Mutating a nanobody against a Flavisolibacter four helix bundle protein

The starting design was a 125-residue nanobody (VHH) that sat against a four helix bundle protein from Flavisolibacter, using its CDR2 and CDR3 loops. All structures here were predictions, and effects on binding were computed from them rather than measured.

Target sequence: MPIQPAYKTLDVYYLSKRLVVACYELTHDLPPEEKTNLVQYIRNAGVTVHLNIAQGGFFKKKKKRKQFIKTVKNALVVLDTAVQVLIEVKLVPTEKASELRELASACYTFFDDLKKQK

Starting nanobody: DVQLVESGGGLVQPGGSLRLSCAASGRIDSSTAFGWFRQAPGKAREFVVAIISLNVTYDAVSLEGRFTISRDNAKNTVYLQINSLRPEDTAVYYCASLKLRPYKSSSDEDNYDYWGQGTLVTVSS

Here is the predicted structure of the unmutated complex.
Amino acid sequence: MPIQPAYKTLDVYYLSKRLVVACYELTHDLPPEEKTNLVQYIRNAGVTVHLNIAQGGFFKKKKKRKQFIKTVKNALVVLDTAVQVLIEVKLVPTEKASELRELASACYTFFDDLKKQK
Amino acid sequence: DVQLVESGGGLVQPGGSLRLSCAASGRIDSSTAFGWFRQAPGKAREFVVAIISLNVTYDAVSLEGRFTISRDNAKNTVYLQINSLRPEDTAVYYCASLKLRPYKSSSDEDNYDYWGQGTLVTVSS
């Protein structure tokens, strides 16, 4: 039976879902030797972002959300760093990674601006 | 502040297609999301589709994917493409905008700060 919780209507849920898809798209054509390396790091980070946004959205209390938000931010740093490695070792051109990096930046900015939201 | 002006409404035949435009101006940045809502005669206004970032979009499931939102940042214009029009799609269509916030939804009209005046779409029966 599918869960129908309110977190599936949140904008950050849809944003992070697209981010996960972008992680898979970027890593789809990488050489086989990267399957247990950069592919795994990038895909795991993207999935971690999405899953923790969903978990944080399930709870209404700010205190319970805090750890999930921290995990999201940490995963976004891992993701950005791993994608930069792909670019620097010339496994993907900078332009191919642009959507993923823009999505990651948008996700990070959402949570970095929380102190400005009431 | 954001100003929104819809256009492109009119009378169309069932099965046809229509593209609505929403000219946006004012304080628009990467945290600005846009949505389309519609209000049929005698009914509550309902969510149609939203665009929230970098072509990230979602729609009301009941509309069966017939409604597509897009934006052209160079023209500051948001579009609604309506396909396979049906008589029940007759409504005033509203463009609206909001500032994205964590743990809020662009499908909830109460989260929207700015609204256009609406454009009427009539589908003949």

Numbering runs sequentially along each chain and follows no antibody scheme. The nanobody's CDR2 lay against target D11, Y14, L15 and R18. Its CDR3 ran past target T9 and D11 and also reached F110, F111, L114 and Q117. Each round mutated the template, meaning the best nanobody so far, and was compared with it.

Round 1. Y103G removed a CDR3 ring that had rested against target L10, G56, G57, R65, I69 and F111. Predicted binding was weaker, and the template stayed. The variant could not be placed reliably on the target, probably because glycine left nothing to fill the space between those residues.

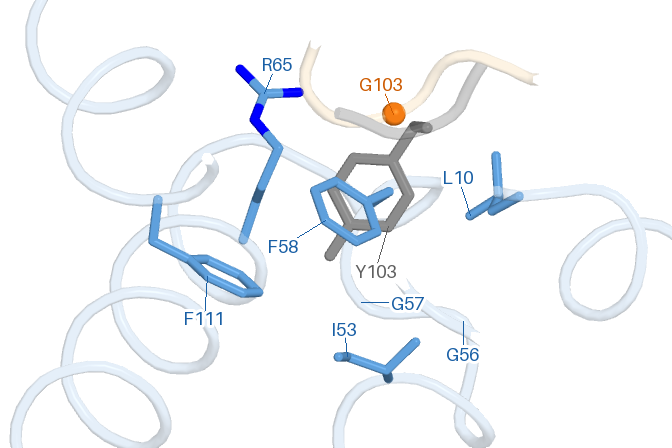
Y103G near target L10, G56, G57, R65 and F111, with the old side chain in gray, the new one in orange and target residues in blue. Each close-up shows one of several predicted models, with close polar atoms joined by dashes; the text goes by what most predictions agree on, which may be fewer bonds.

Round 2. V56E put an acid in CDR2 where valine had touched target Y14, L15 and R18. It was predicted to be harmless but brought no gain, and was not kept. E56 formed a salt bridge with target R18 and still touched L15, but left Y14. The pose shifted, costing CDR3 contacts with target D11, Q117 and F111, which may have offset the new charge pair.

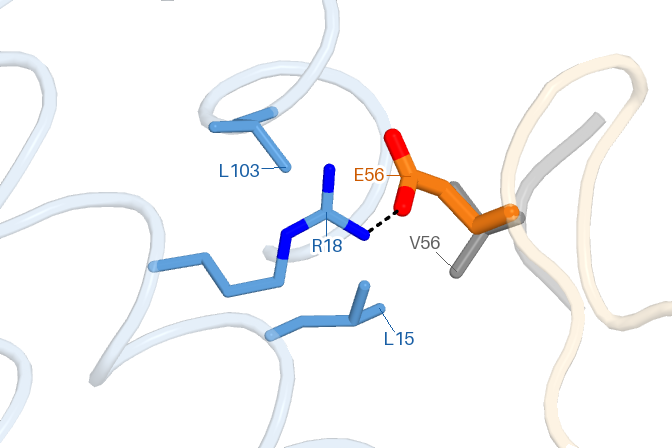
V56E near target L15, R18 and L103, with the old binder laid onto the new pose.

Round 3. L100I changed the branching of a CDR3 side chain that had touched target D11 and F110. Predicted binding was about the same, so leucine stayed. I100 kept F110 but not D11, and nanobody R101 let go of target Q117, suggesting that neither lost contact mattered much.

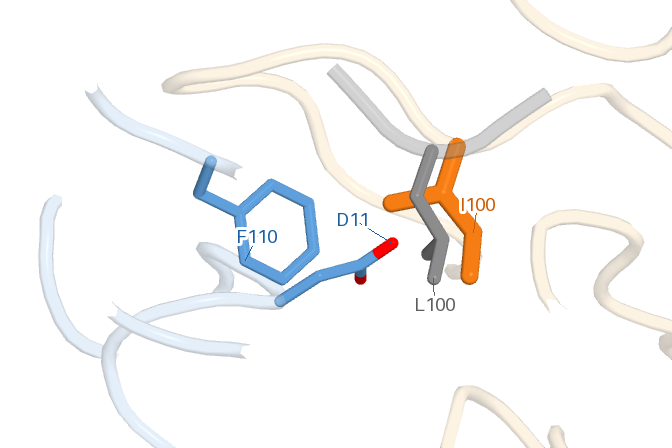
L100I beside target D11 and F110.

Round 4. T replaced I at a CDR2 position that had leaned on target D11, giving I52T. By the model, the variant was less likely to bind, and it was dropped. No dependable arrangement emerged. The smaller, more polar threonine perhaps supported this part of the interface less well.

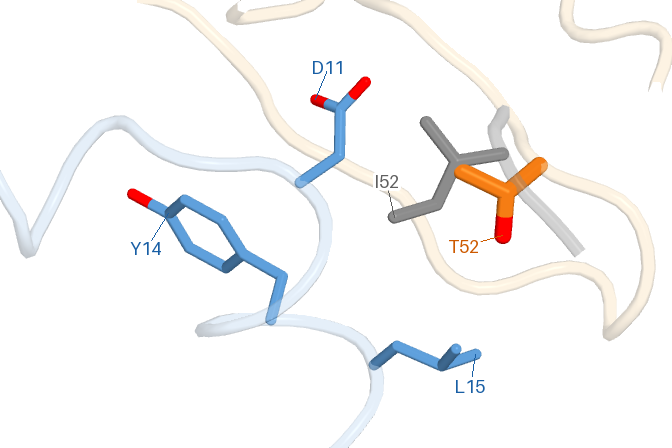
I52T near target D11, Y14 and L15, with the variant laid onto the earlier design's pose.

Round 5. L100G/P102R/K104L/S107P rewrote much of CDR3. L100 had touched target D11 and F110, P102 had touched F110 and L114, K104 had shared a backbone hydrogen bond with D11, and S107 had grazed T9. The set was predicted to impair binding severely and was discarded. The complex was left uncertain. Adding a glycine and moving a proline may have reshaped the loop, though no single mutation could be blamed.

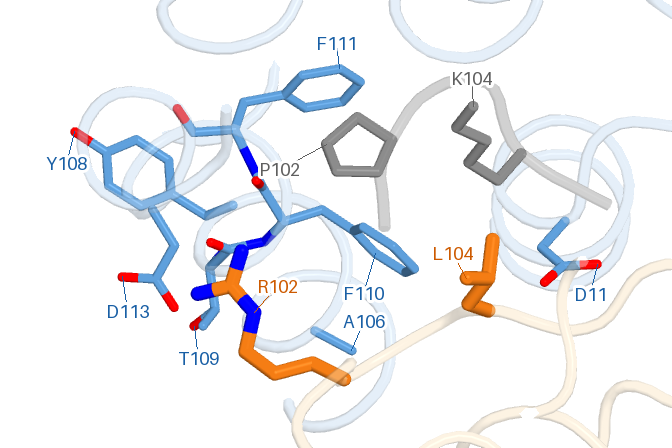
K104L and P102R near target D11, F110 and F111, with the variant laid onto the earlier design's pose.

Round 6. I52N/L54Y/R101L/S105H spanned both loops. I52 had touched target D11, R101 had touched Q117, and S105 had lain against T9 and hydrogen-bonded to its backbone; L54 had no regular partner. Predicted binding was far weaker, and the template stood. The model found no trustworthy placement. A polar residue at 52 or a bulky ring at 105 could have contributed, but the effects were not separable.

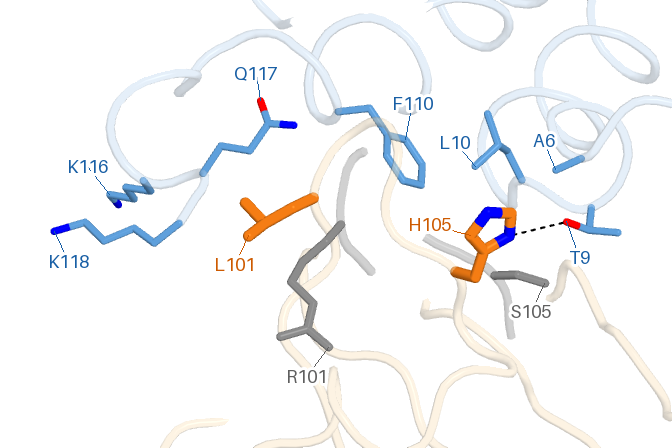
S105H and R101L near target T9, L10, F110 and Q117.

Round 7. Y58G stripped CDR2 of a tyrosine that had hydrogen-bonded to target D11 and rested on Y14. The mutation was predicted to be harmful and was not adopted. The nanobody's position became uncertain, plausibly because glycine offered neither a hydroxyl for the acid nor a ring for the aromatic neighbour.

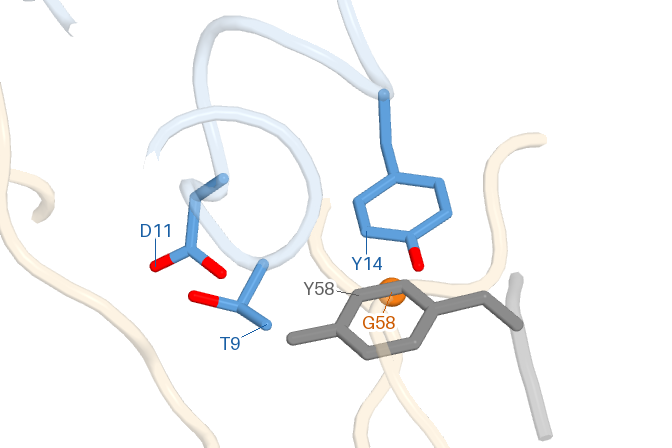
Y58G near target T9, D11 and Y14.

Round 8. L54M/R101Q/Y103H/S105I replaced the loosely engaged L54, the arginine beside target Q117, the tyrosine between target L10 and F111, and the serine bonded to target T9. This variant was much less likely to bind, by the model, and was set aside. It had no reliable binding geometry. The smaller, more polar ring at 103 and the missing hydroxyl at 105 were both possible causes.

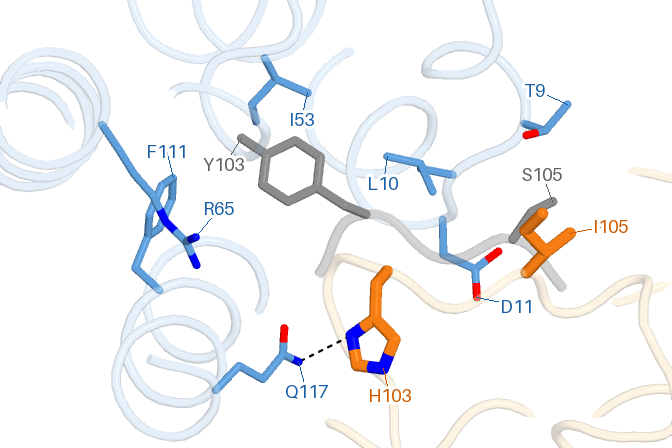
Y103H and S105I near target T9, L10, R65 and F111.

Round 9. S107V altered a CDR3 serine that had only brushed target T9. Predicted binding weakened, so serine stayed. V107 found no lasting partner, and losses appeared along the loop: nanobody L100 left target D11, P102 left F110, and K104 lost its backbone hydrogen bond to D11. The branched valine may have disturbed the shape of CDR3.

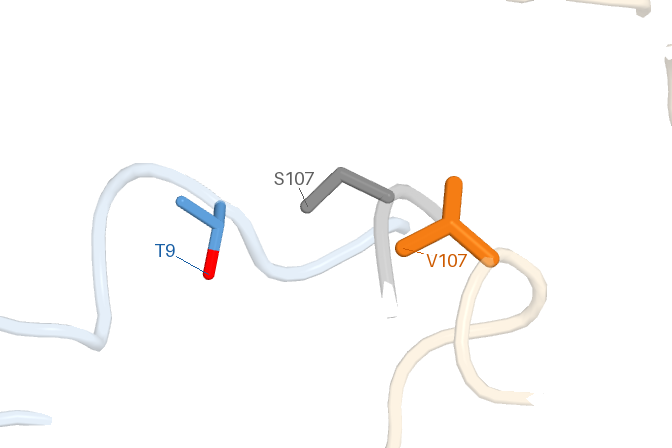
S107V beside target T9.

Round 10. I52V/S53H/Y58S/Y103R changed the CDR2 residues that had met target D11 (I52 and Y58), L15 (S53, faintly) and Y14 (Y58), along with the CDR3 ring reaching target G56, G57 and R65. The combination was predicted to be very harmful and was dropped. No credible complex was obtained. Losing both tyrosines was a likely burden, and an arginine near target R65 may have added repulsion.

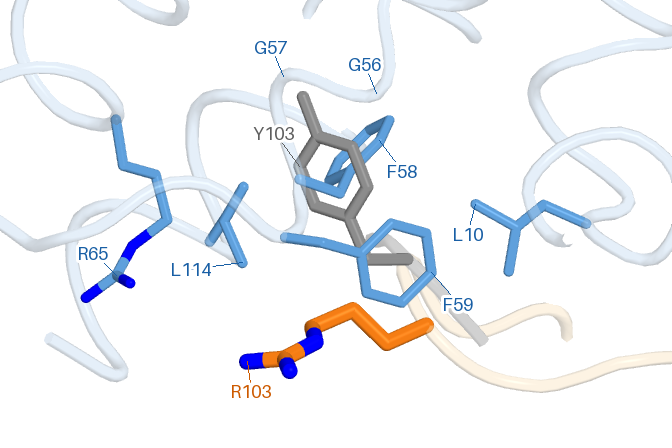
Y103R near target L10, G56, G57 and R65.

Round 11. S106N enlarged a CDR3 serine that had hydrogen-bonded to target D11 through both its backbone and its side chain. Predicted binding was much weaker, and the template was unchanged. The model could not settle on a placement. Asparagine can donate hydrogen bonds, but its longer amide probably did not suit serine's close geometry.

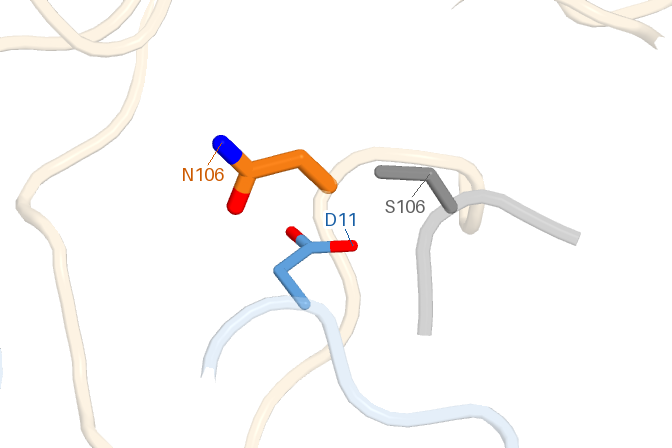
S106N beside target D11.

Round 12. S106D put an acid in place of the same hydrogen-bond partner of target D11. It was predicted to impair binding and was not kept. The pose was again doubtful. Aspartate lacks serine's donor hydroxyl and would be expected to repel D11, although charge could not be the whole explanation, since neutral asparagine had fared worse.

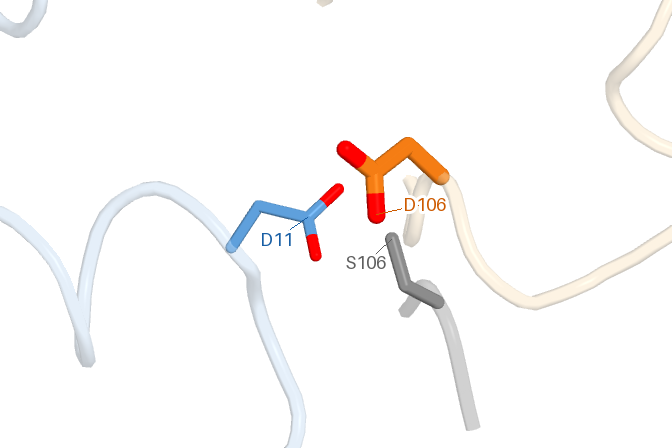
S106D beside target D11.

Round 13. S106G removed the side chain that had bonded to target D11. The model made this variant less likely to bind, so S106 remained. It too lacked a dependable placement. With larger and smaller replacements all disfavored, the site seemed to need a compact hydroxyl.

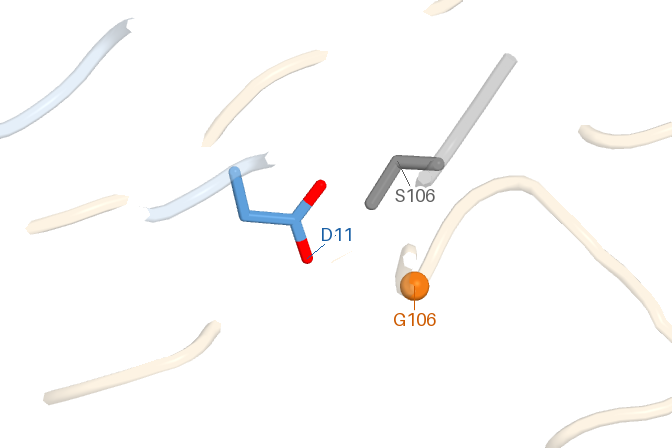
S106G beside target D11.

Round 14. L54I swapped isomers at a CDR2 position without a consistent target contact. Predicted binding was essentially unchanged, and leucine was retained. I54 found no regular partner either, which probably explained the indifference. Nanobody R101 again slipped off target Q117.

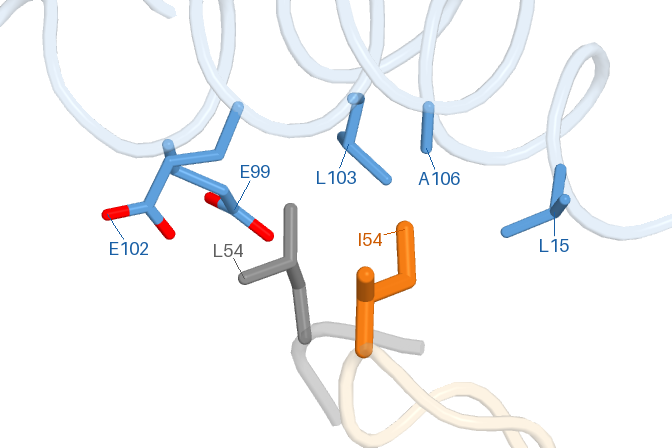
L54I near target L15, E102, L103 and A106.

Round 15. L100A shortened the CDR3 leucine that had touched target D11 and F110. It was predicted to improve binding, and the variant became the template. A100 only skimmed D11, while nanobody R101 lost target Q117 and Y103 lost L10 and G56. These contacts did not explain the gain, though a smaller side chain may have let the loop settle more easily.

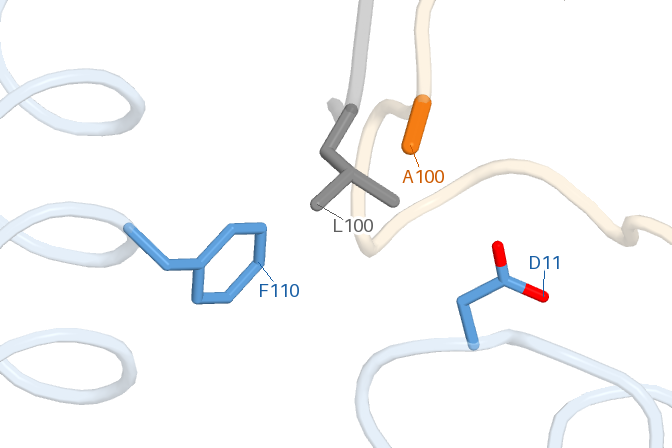
L100A beside target D11 and F110.

Round 16. S107E, made on the template carrying A100, put an acid where serine had lightly touched target T9. Predicted binding fell sharply, and the mutation was discarded. The nanobody could not be positioned with any certainty. Taken with valine, this suggested that 107 needed a small polar residue, and the nearby target D11 may have made a negative charge especially costly.

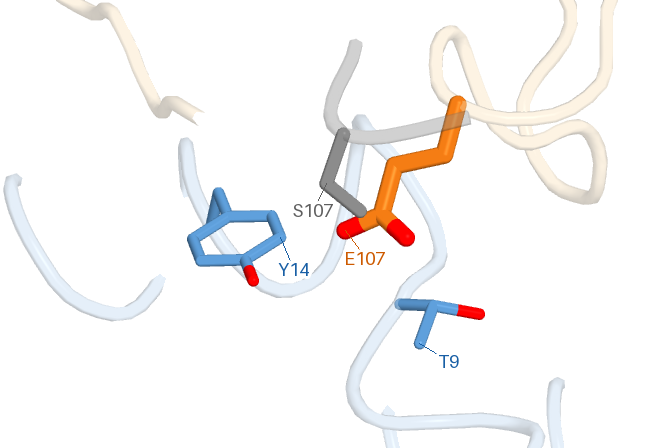
S107E near target T9 and Y14.

Round 17. S53I replaced a CDR2 serine that had scarcely reached target L15. The mutation was predicted to be helpful and joined A100 in the template. Nanobody I53 now sat firmly against L15, so the gain probably came from covering an exposed leucine with a nonpolar side chain.

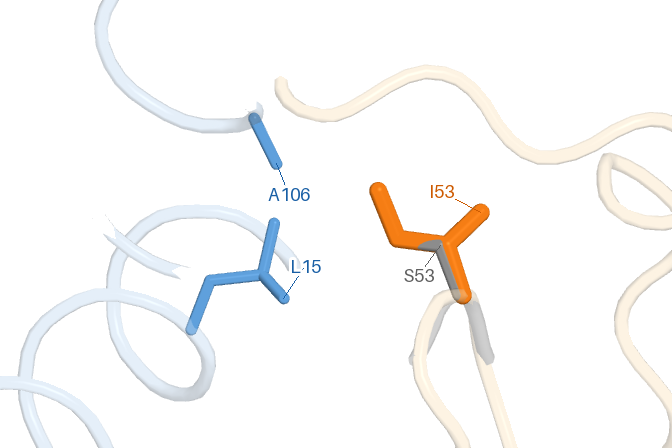
S53I beside target L15 and A106.

Round 18. P102G/Y103W/N111D/Y112M changed CDR3. In the current template, P102 had touched target V12 and F110 and shared a backbone hydrogen bond with V12, Y103 had touched only F110, and nanobody N111 and Y112 had no regular partners. Predicted binding was stronger, and the whole set was kept. G102 made a backbone hydrogen bond with target F110, and W103 nestled among target L10, V12, I53, G56, G57, R65, I69 and F111. Nanobody D111 and M112 stayed unengaged. Elsewhere, nanobody I53 reached target A106, S105 traded its packing against T9 for L10, and S107 hydrogen-bonded to the T9 backbone. A flexible glycine may have helped seat the larger ring, but no mutation was tested alone.

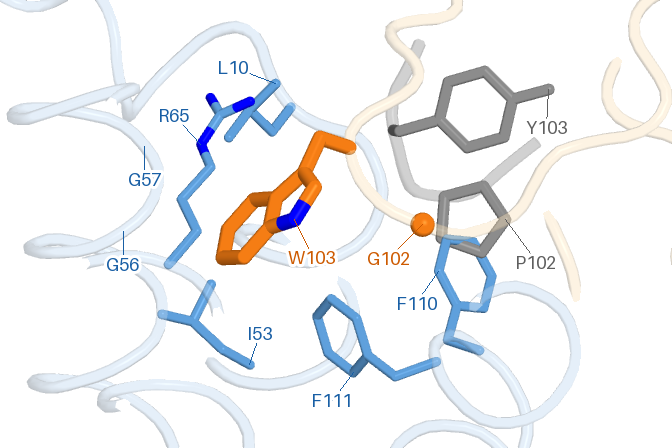
Y103W and P102G near target L10, I53, G56, G57, R65, F110 and F111.

The best design carried S53I/L100A/P102G/Y103W/N111D/Y112M. By the model, it was far more likely to bind than the starting nanobody, and its interface was predicted with confidence.

Final nanobody: DVQLVESGGGLVQPGGSLRLSCAASGRIDSSTAFGWFRQAPGKAREFVVAIIILNVTYDAVSLEGRFTISRDNAKNTVYLQINSLRPEDTAVYYCASLKARGWKSSSDEDDMDYWGQGTLVTVSS

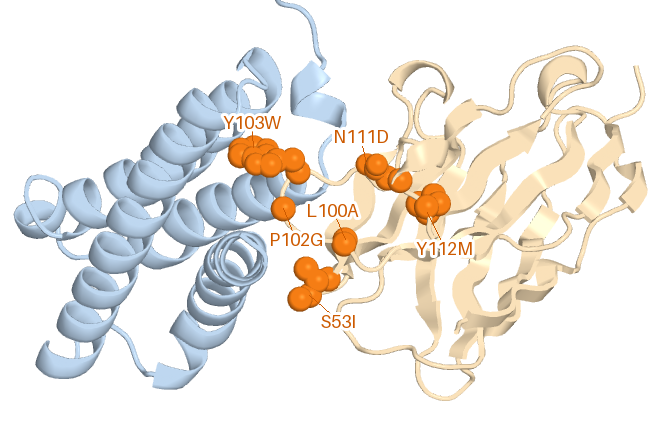
The final complex, with the target in pale blue, the nanobody in pale orange and side chains that differ from the start as orange spheres.

The predictions favored a binder built around target D11, with hydrogen bonds from nanobody Y58, S106 and the K104 backbone, and nonpolar support from I52. Beside it, they favored small hydroxyl side chains at nanobody 105 and 107 to meet the target T9 backbone, although 105 was never mutated alone. The pocket lined by target L10, G56, G57, R65, I69 and F111 suited a large aromatic residue at nanobody 103. Target L15 suited isoleucine at nanobody 53, while near target F110 the model preferred alanine at 100 and accepted glycine at 102 alongside the tryptophan.

A salt bridge to target R18 brought no net predicted gain, and contact with Q117 appeared dispensable. The predictions argued against removing the rings at nanobody 58 or 103, making 52 smaller and polar, replacing S106, or putting a branched or acidic side chain at 107.